The target is the acyl carrier protein from Hanseniaspora.

Target sequence: MFRQIARLSTQQFRQPLTRLAYTPARFYATKQELVSDKLNDIVKTFVEEKGIKLPTALNDNMKLNEDLKLDSLDKVELIVAIEEEFELEINDEASDSFENLSQIKTFLNEKS

Starting nanobody, numbered sequentially along the chain: EVQLVESGGGLVQAGGSLRLSCVASGIDVKYSFLAWYRQPPGNERDWVATILFKMKRYADSVKGRFTVSRDNAKNTLYLQMNSLEPEDTATYYCWDDDNDIWGQGTLVTVSS

The predicted pose of the binder on its target:
């Protein structure tokens, strides 16, 4: 919600802000959407480079080992790719806790 | 205190180019969720582009013509605007989603 948009309500020739969001603007660019899209892209590229074929499109419930077929070395390499793209460090405690994509997405949203 | 200061607006002929700058203080643009918005005269503020880390998103109306980028050393967000059209006439604002802070805006006028 844009608190400064309330200031714009004086421009009544436009739609009033009874909807905070007509605002197509915010709708397309939420932080969560950007993080999710970037992570999915990283994972998709990564599994393709490993020659792993997924039966379905990626989803948040996919487990790194069981669904994405990544072994321990693959997991380390994936974490490094994520660190590089998001320009942050992921300590061993956090990286060891990741079992599925949802947990990684949650971590990245909290960090950024 | 977080501050955003836009500059680079002016009068330009249709088909021309401009680069807008947004100098930030109180945040580090490298890690910030930042966006450009524009407000055409007499209209509501519309989203233009968003940047988070290396990920960039654009409104359909500007795709292929506008490019968002940043210079981490100068702590500055940029909007490169090419192939400008009269419909691009607006006051352009940078926005820090993390803190809900707006700059003062810079006016771009595109003449036909």
């Amino acid at each position: 919600m844009f608190r400064q948009i309330a200031r714009l309500s004086t421009q009544q020739f436009r739609q009033p802000l009874t909807r905070l969001a007509y605002t197509p603007a915010r709708f397309y660019a939420t932080k969560q959407e950007l993080v999710s899209d970037k992570l999915n892209d990283i994972v998709k590229t990564f599994v393709e480079e490993k020659g792993i074929k997924l039966p379905t499109a990626l989803n948040d419930n996919m487990k790194l080992n069981e669904d994405l077929k990544l072994d321990s070395l693959d997991k380390v390499e994936l974490i490094v790719a994520i660190e590089e793209e998001f320009e942050l460090e992921i300590n061993d405690e956090a990286s060891d806790s990741f079992e599925n994509l949802s947990q990684i997405k949650t971590f990245l949203n909290e960090k950024s | 205190e977080v501050q955003l200061v836009e500059s680079g607006g002016g009068l330009v002929q249709a088909g021309g180019s401009l680069r807008l700058s947004c100098v930030a203080s109180g945040i580090d643009v490298k890690y910030s969720f930042l966006a450009w918005y524009r407000q055409p005269p007499g209209n509501e503020r519309d989203w233009v582009a968003t940047i988070l880390f290396k990920m960039k998103r654009y409104a359909d109306s500007v795709k292929g013509r506008f490019t968002v980028s940043r210079d981490n050393a100068k702590n500055t967000l940029y909007l490169q605007m090419n192939s400008l059209e009269p419909e691009d006439t607006a006051t352009y604002y940078c926005w820090d989603d993390d803190n809900d802070i707006w700059g003062q805006g810079t006016l771009v006028t595109v003449s036909s």

All structures here are computed, and each substitution's effect is inferred from a prediction of the interface rather than measured.

Problem: How does the starting design respond to T50H and L52M in CDR2?

Solution: The pair is predicted to impair binding. Binder Leu52 rests against target Leu34, which Thr50 only grazes. The candidate cannot be placed reliably, so the effects of the bulkier histidine and the more flexible methionine remain unclear. The start stays as the working design.

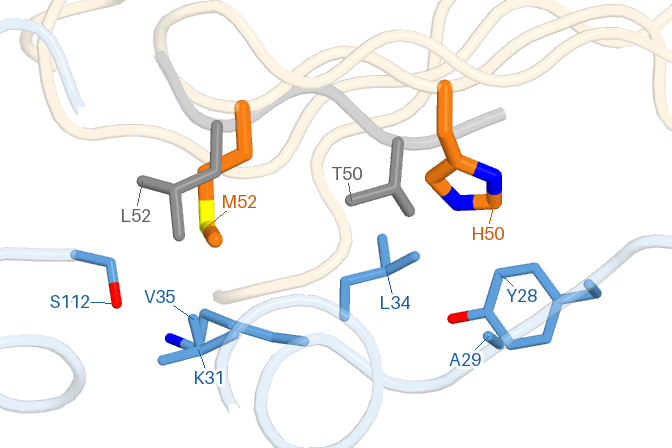
T50H and L52M near target Tyr28, Lys31 and Leu34, with old side chains gray, new ones orange and target residues blue. Only one of the repeated predictions is pictured each time, with dashes for its possible hydrogen bonds; the text follows the consensus of the predictions, so the two can differ.

Problem: What follows from L52T with D100H in CDR3?

Solution: The modelled interface deteriorates, and no dependable pose emerges. Binder Asp100 has no lasting contact to lose, while threonine brings a hydroxyl to a position that touched target Leu34. That polarity may be the cost.

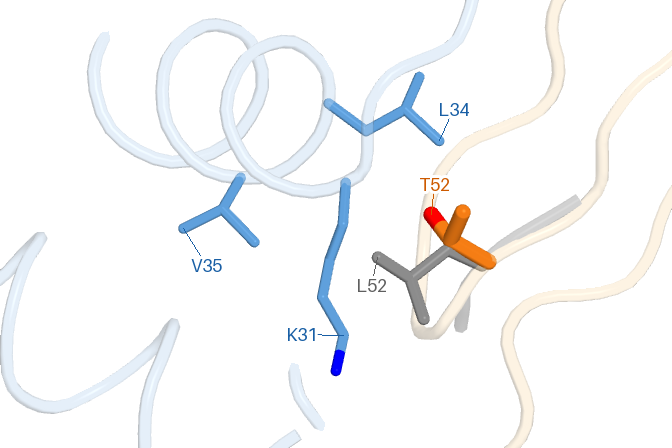
L52T, laid onto the earlier pose, beside target Lys31, Leu34 and Val35.

Problem: And L52P with D100G?

Solution: Binding is again predicted to suffer, with the placement uncertain. Proline constrains the backbone where the binder meets target Leu34, and glycine loosens CDR3. Either could disturb a loop.

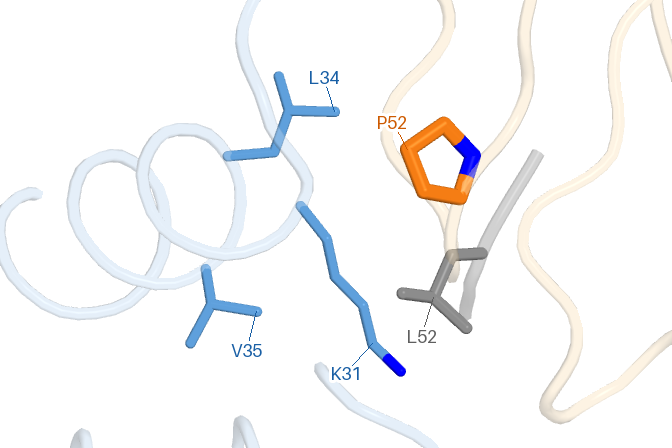
L52P beside target Lys31, Leu34 and Val35.

Problem: What do F33I in CDR1 and K54R in CDR2 do?

Solution: They are predicted to impair binding. Binder Phe33 covers target Thr30, Lys31 and Leu34, and Lys54 lies against target Glu85. Isoleucine branches close to the backbone and may fit differently, but without a trustworthy pose neither substitution can be singled out.

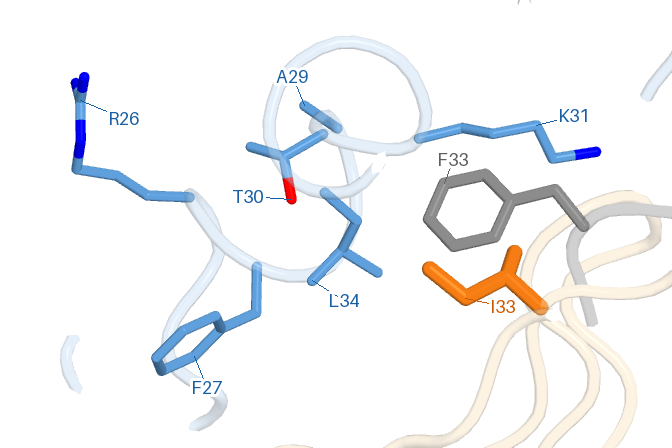
F33I near target Thr30, Lys31 and Leu34.

Problem: How does the CDR2 pair K54A and M55I fare?

Solution: The modelled interface improves, and this becomes the working design. In a shifted pose, binder Ala54 sits against target Phe86 and Glu87 instead of Glu85, while Ile55 keeps methionine's contacts with target Leu34 and Lys38. The short alanine may let the loop settle closer. Binder Trp47 and Phe53 also reach target Arg26 and Lys111 respectively, and Asp97 forms a salt bridge with target Arg3.

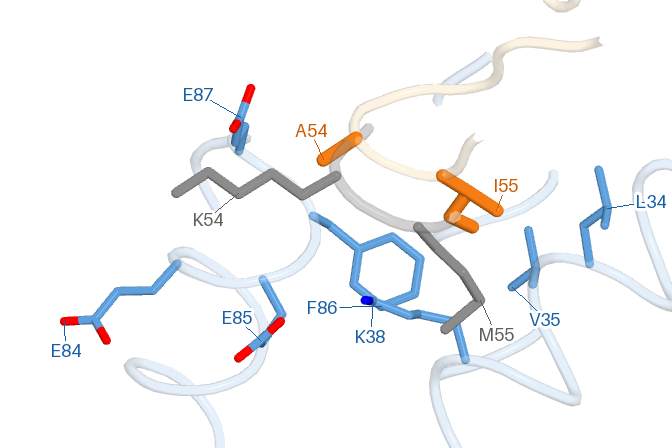
K54A and M55I among target Leu34, Lys38, Glu85, Phe86 and Glu87.

Problem: What happens with I55P and, in CDR3, D97T?

Solution: Predicted binding weakens. Binder Pro55 keeps isoleucine's partners and adds target Phe86, but neutral Thr97 gives up salt bridges to target Arg3 and Arg7. As the pose moves, binder Phe33 leaves target Leu34 and Trp47 leaves target Arg26. A new salt bridge from binder Arg57 to target Asp37 apparently does not compensate.

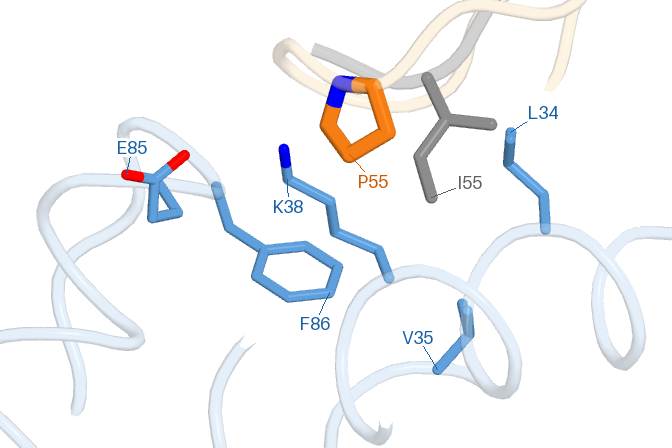
I55P near target Leu34, Lys38 and Phe86.

Problem: What is the effect of Y31N in CDR1 with T50K?

Solution: The modelled interface deteriorates sharply, leaving no reliable pose. In the working design, binder Tyr31 brushes target Lys111 and Ser112, and Thr50 meets target Tyr28. Asparagine offers less reach, and a long, charged lysine may be hard to accommodate at 50.

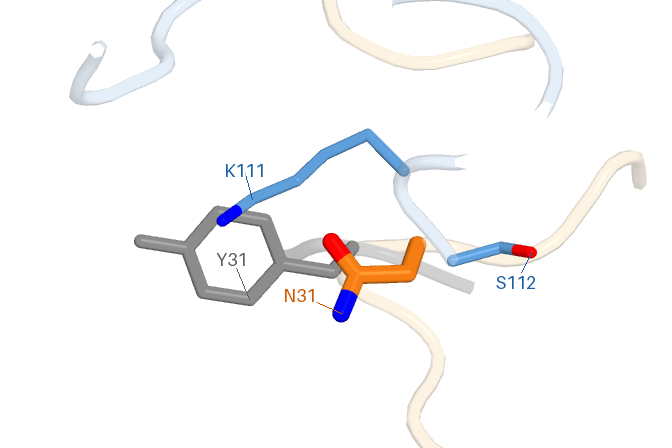
Y31N near target Lys111 and Ser112.

Problem: How about F53V in CDR2 and D98P in CDR3?

Solution: These are predicted to impair binding severely. Binder Phe53 spans target Phe86, Leu88, Lys111 and Ser112, a surface valine is probably too small to cover. Proline cannot replace the salt bridge from binder Asp98 to target Lys31. The candidate's pose is too uncertain to apportion the loss.

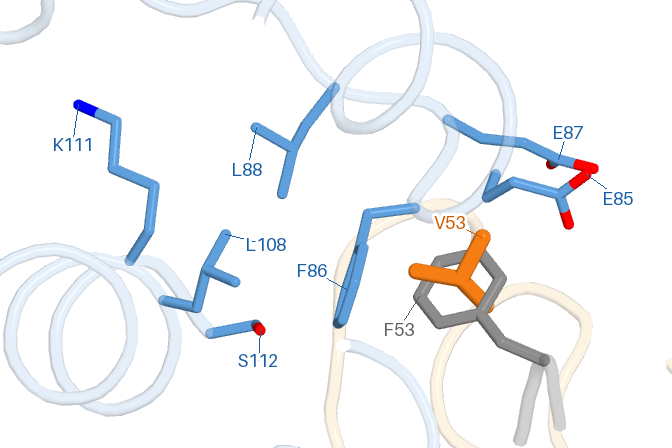
F53V near target Phe86, Leu88, Lys111 and Ser112.

Problem: What comes of pairing F33Y with I55P?

Solution: The modelled interface deteriorates, and docking becomes uncertain. Tyrosine adds a hydroxyl to a binder ring already lying against target Tyr28, Thr30, Lys31 and Leu34, where room may be limited. Proline at 55, present in an earlier setback too, could also contribute.

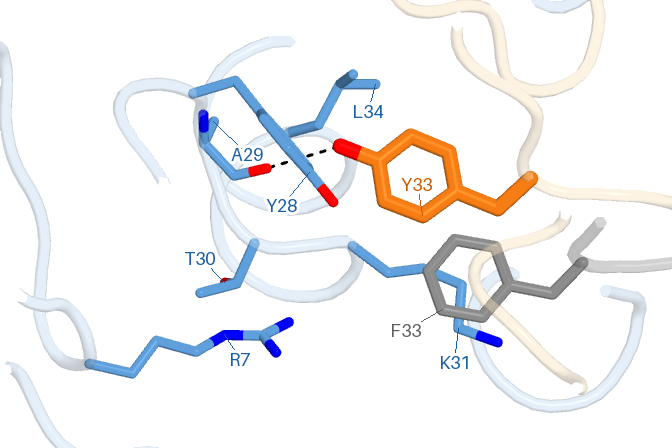
F33Y near target Tyr28, Thr30, Lys31 and Leu34.

Problem: What if CDR1 takes both Y31N and F33V?

Solution: A large loss of binding is predicted. Two binder rings give way to small side chains, plausibly reducing coverage around target Lys31 and the chain end, although no dependable pose confirms this.

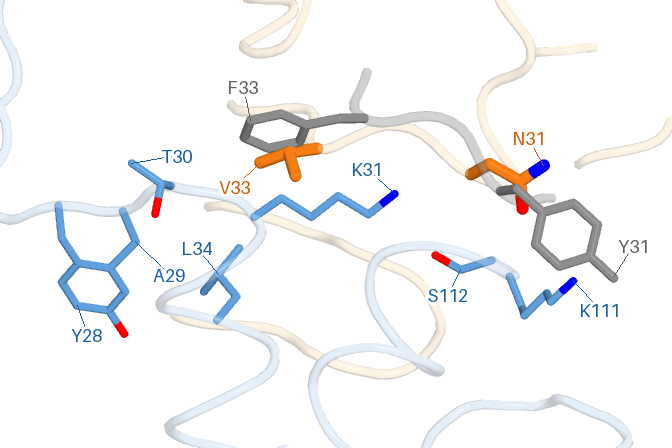
Y31N and F33V near target Lys31, Leu34, Lys111 and Ser112.

Problem: How do F33L and F53Y fare together?

Solution: They are predicted to improve binding, and both enter the working design. Binder Leu33 touches less than phenylalanine did, keeping target Lys31 and Leu34. Tyr53 retains target Phe86 and Leu88, gives up Lys111 and Ser112, and hydrogen-bonds to the backbone of target Leu108. The pose adjusts, settling binder Tyr31 against target Ser112. A ring that also makes a polar bond may explain the gain, but neither substitution is tested alone.

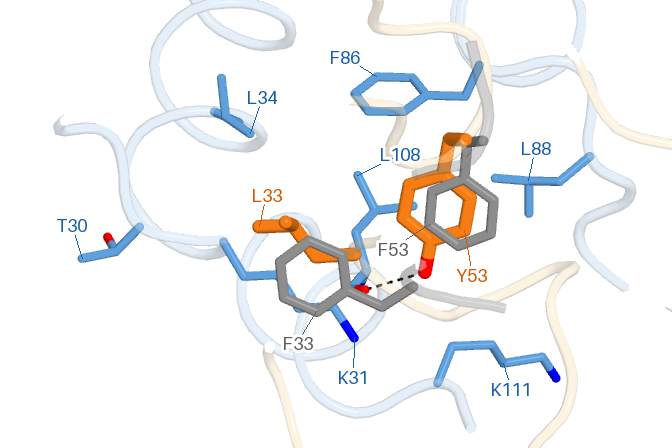
F33L and F53Y with target Lys31, Leu34, Phe86, Leu88 and Leu108.

Problem: What does Y31N do alongside L52Y?

Solution: The modelled interface deteriorates greatly. Binder Tyr31 made a backbone hydrogen bond to target Lys31 and lay against target Lys111 and Ser112, whereas asparagine only skims Lys31. The larger Tyr52 keeps leucine's contacts and hydrogen-bonds to target Ser112, and binder Arg70 pairs with target Glu87. However, the shifted pose breaks the bond from binder Tyr53 to target Leu108, so the new contacts seem to displace more useful ones.

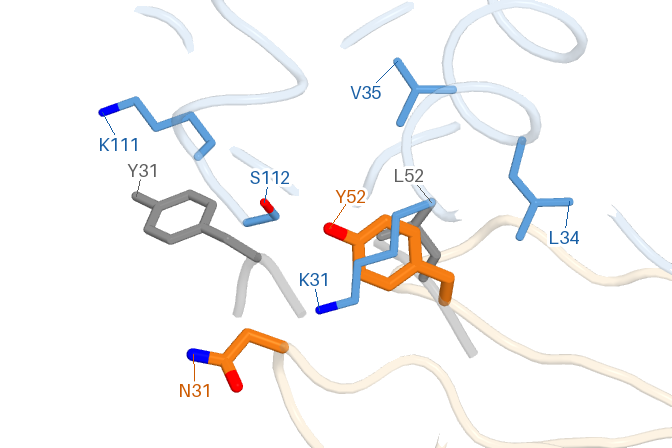
Y31N and L52Y near target Lys31, Leu34, Lys111 and Ser112.

Problem: What is the result of L33M with Y53D?

Solution: Predicted binding falls steeply, and the nanobody has no settled position. Aspartate puts a short, charged group where the binder's ring met hydrophobic target Phe86 and Leu88, a likely mismatch. Methionine's effect beside target Lys31 and Leu34 cannot be separated from it.

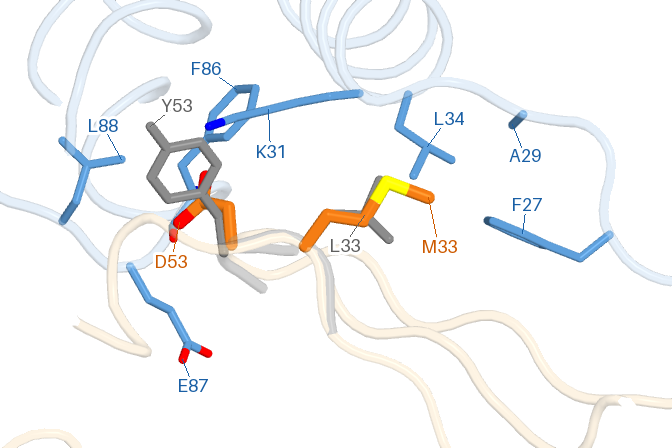
L33M and Y53D, laid onto the earlier pose, near target Lys31, Leu34, Phe86 and Leu88.

Problem: How does the working design take Y31M and I55D?

Solution: The pair is predicted to impair binding heavily. Binder Met31 preserves the backbone bond to target Lys31 but trades target Lys111 and Ser112 for Glu110. Asp55 loses target Lys38 and scarcely reaches Leu34, suggesting that this site prefers a nonpolar side chain despite the nearby positive charge. The altered pose brings binder Asp28 to target Ser112 and Asp98 to target Lys111, without making up the loss.

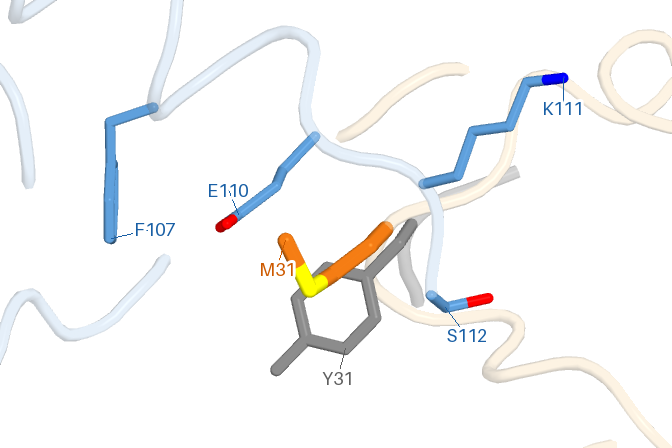
Y31M near target Glu110, Lys111 and Ser112.

Problem: What do T50S and R57Q in CDR2 bring?

Solution: Predicted binding is essentially unchanged, so the working design stands. The pose shifts and binder Ser50 drops threonine's faint touch on target Leu34, while Gln57 leans on that leucine as arginine did. The charge at 57 appears dispensable here.

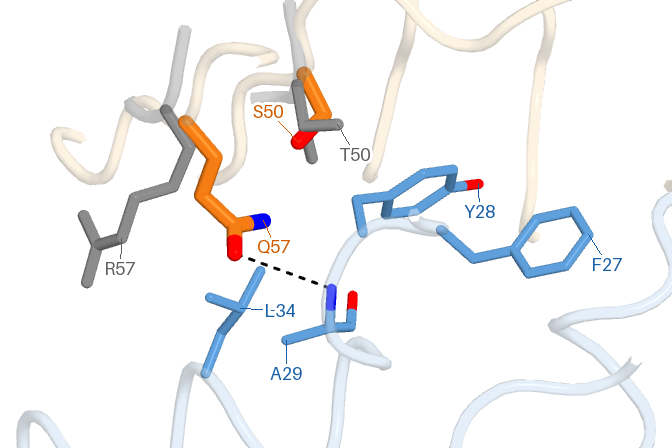
T50S and R57Q near target Tyr28 and Leu34.

Problem: What follows from L52V with N99H in CDR3?

Solution: The modelled interface improves markedly, and both substitutions are carried forward. Binder Val52 keeps leucine's contacts with target Lys31 and Leu34. In the new pose, binder Tyr53 gains target Val35, and Leu33 exchanges target Leu34 for Thr30. A compact, nonpolar residue at 52 may permit a closer fit, consistent with the poorer showing of polar threonine and the larger replacements. Neither asparagine nor histidine at 99 holds a stable contact, though an indirect contribution remains possible.

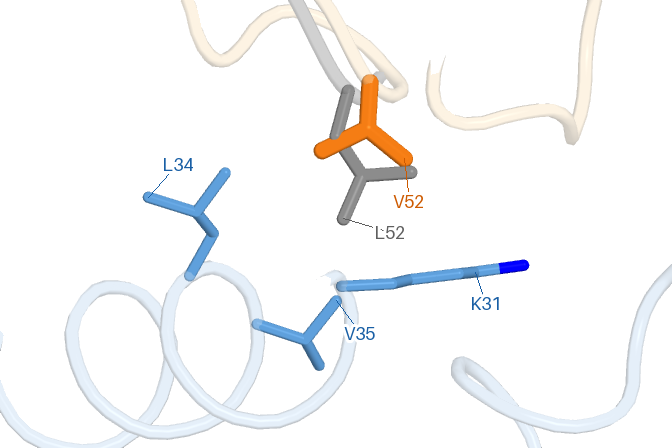
L52V beside target Lys31, Leu34 and Val35.

Problem: What happens with A54K and D100K?

Solution: Binding is predicted to be much weaker, and both are discarded. Binder Lys54 keeps target Glu87 but loses Phe86, and the shift costs neighbouring Tyr53 its side-chain contact with target Leu108. Lys100 loses aspartate's marginal contacts with target Gln15 and Pro16. Length at 54 may prevent a close approach, though the charge reversal at 100 could also matter.

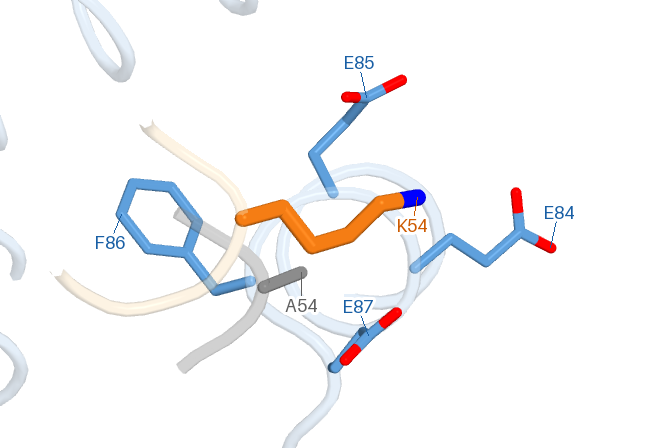
A54K near target Glu85, Phe86 and Glu87.

The best design overall carries F33L, L52V, F53Y, K54A, M55I and N99H. Its interface is confidently modelled, and it is predicted to bind far better than the start.

Final sequence: EVQLVESGGGLVQAGGSLRLSCVASGIDVKYSLLAWYRQPPGNERDWVATIVYAIKRYADSVKGRFTVSRDNAKNTLYLQMNSLEPEDTATYYCWDDDHDIWGQGTLVTVSS

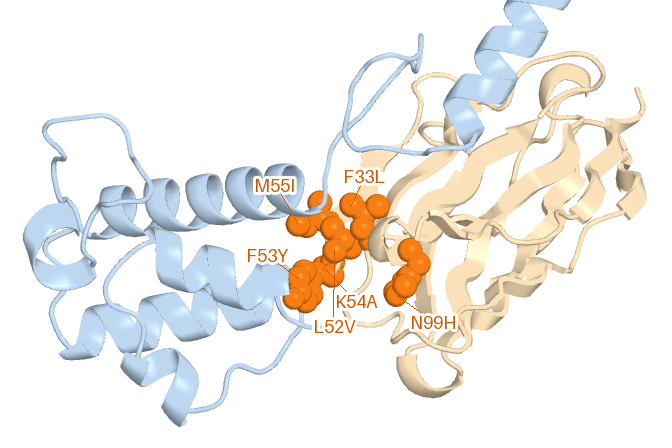
The final complex, with the target pale blue, the binder pale orange and side chains that differ from the start as orange spheres.

For this target, the predictions favor aliphatic side chains along the stretch from Thr30 to Lys38: leucine at binder position 33, valine at 52 and isoleucine at 55. They favor tyrosine at 53, covering target Val35, Phe86, Leu88 and Leu108 and bonding to the Leu108 backbone, with a small alanine beside it at 54.

Around this core, they favor keeping binder Tyr31 against target Lys111 and Ser112, Trp47 against target Arg26 and Phe27, and an acidic residue at 97, whose arginine partner varies with the pose and is Arg19 in the final model.

They disfavor aspartate at 53 or 55, proline at 52, 55 or 98, bulky or polar residues at 52, long basic residues at 54, and losing the rings at 31 or 53. Because every candidate carries paired substitutions, each of these single-position preferences remains an inference.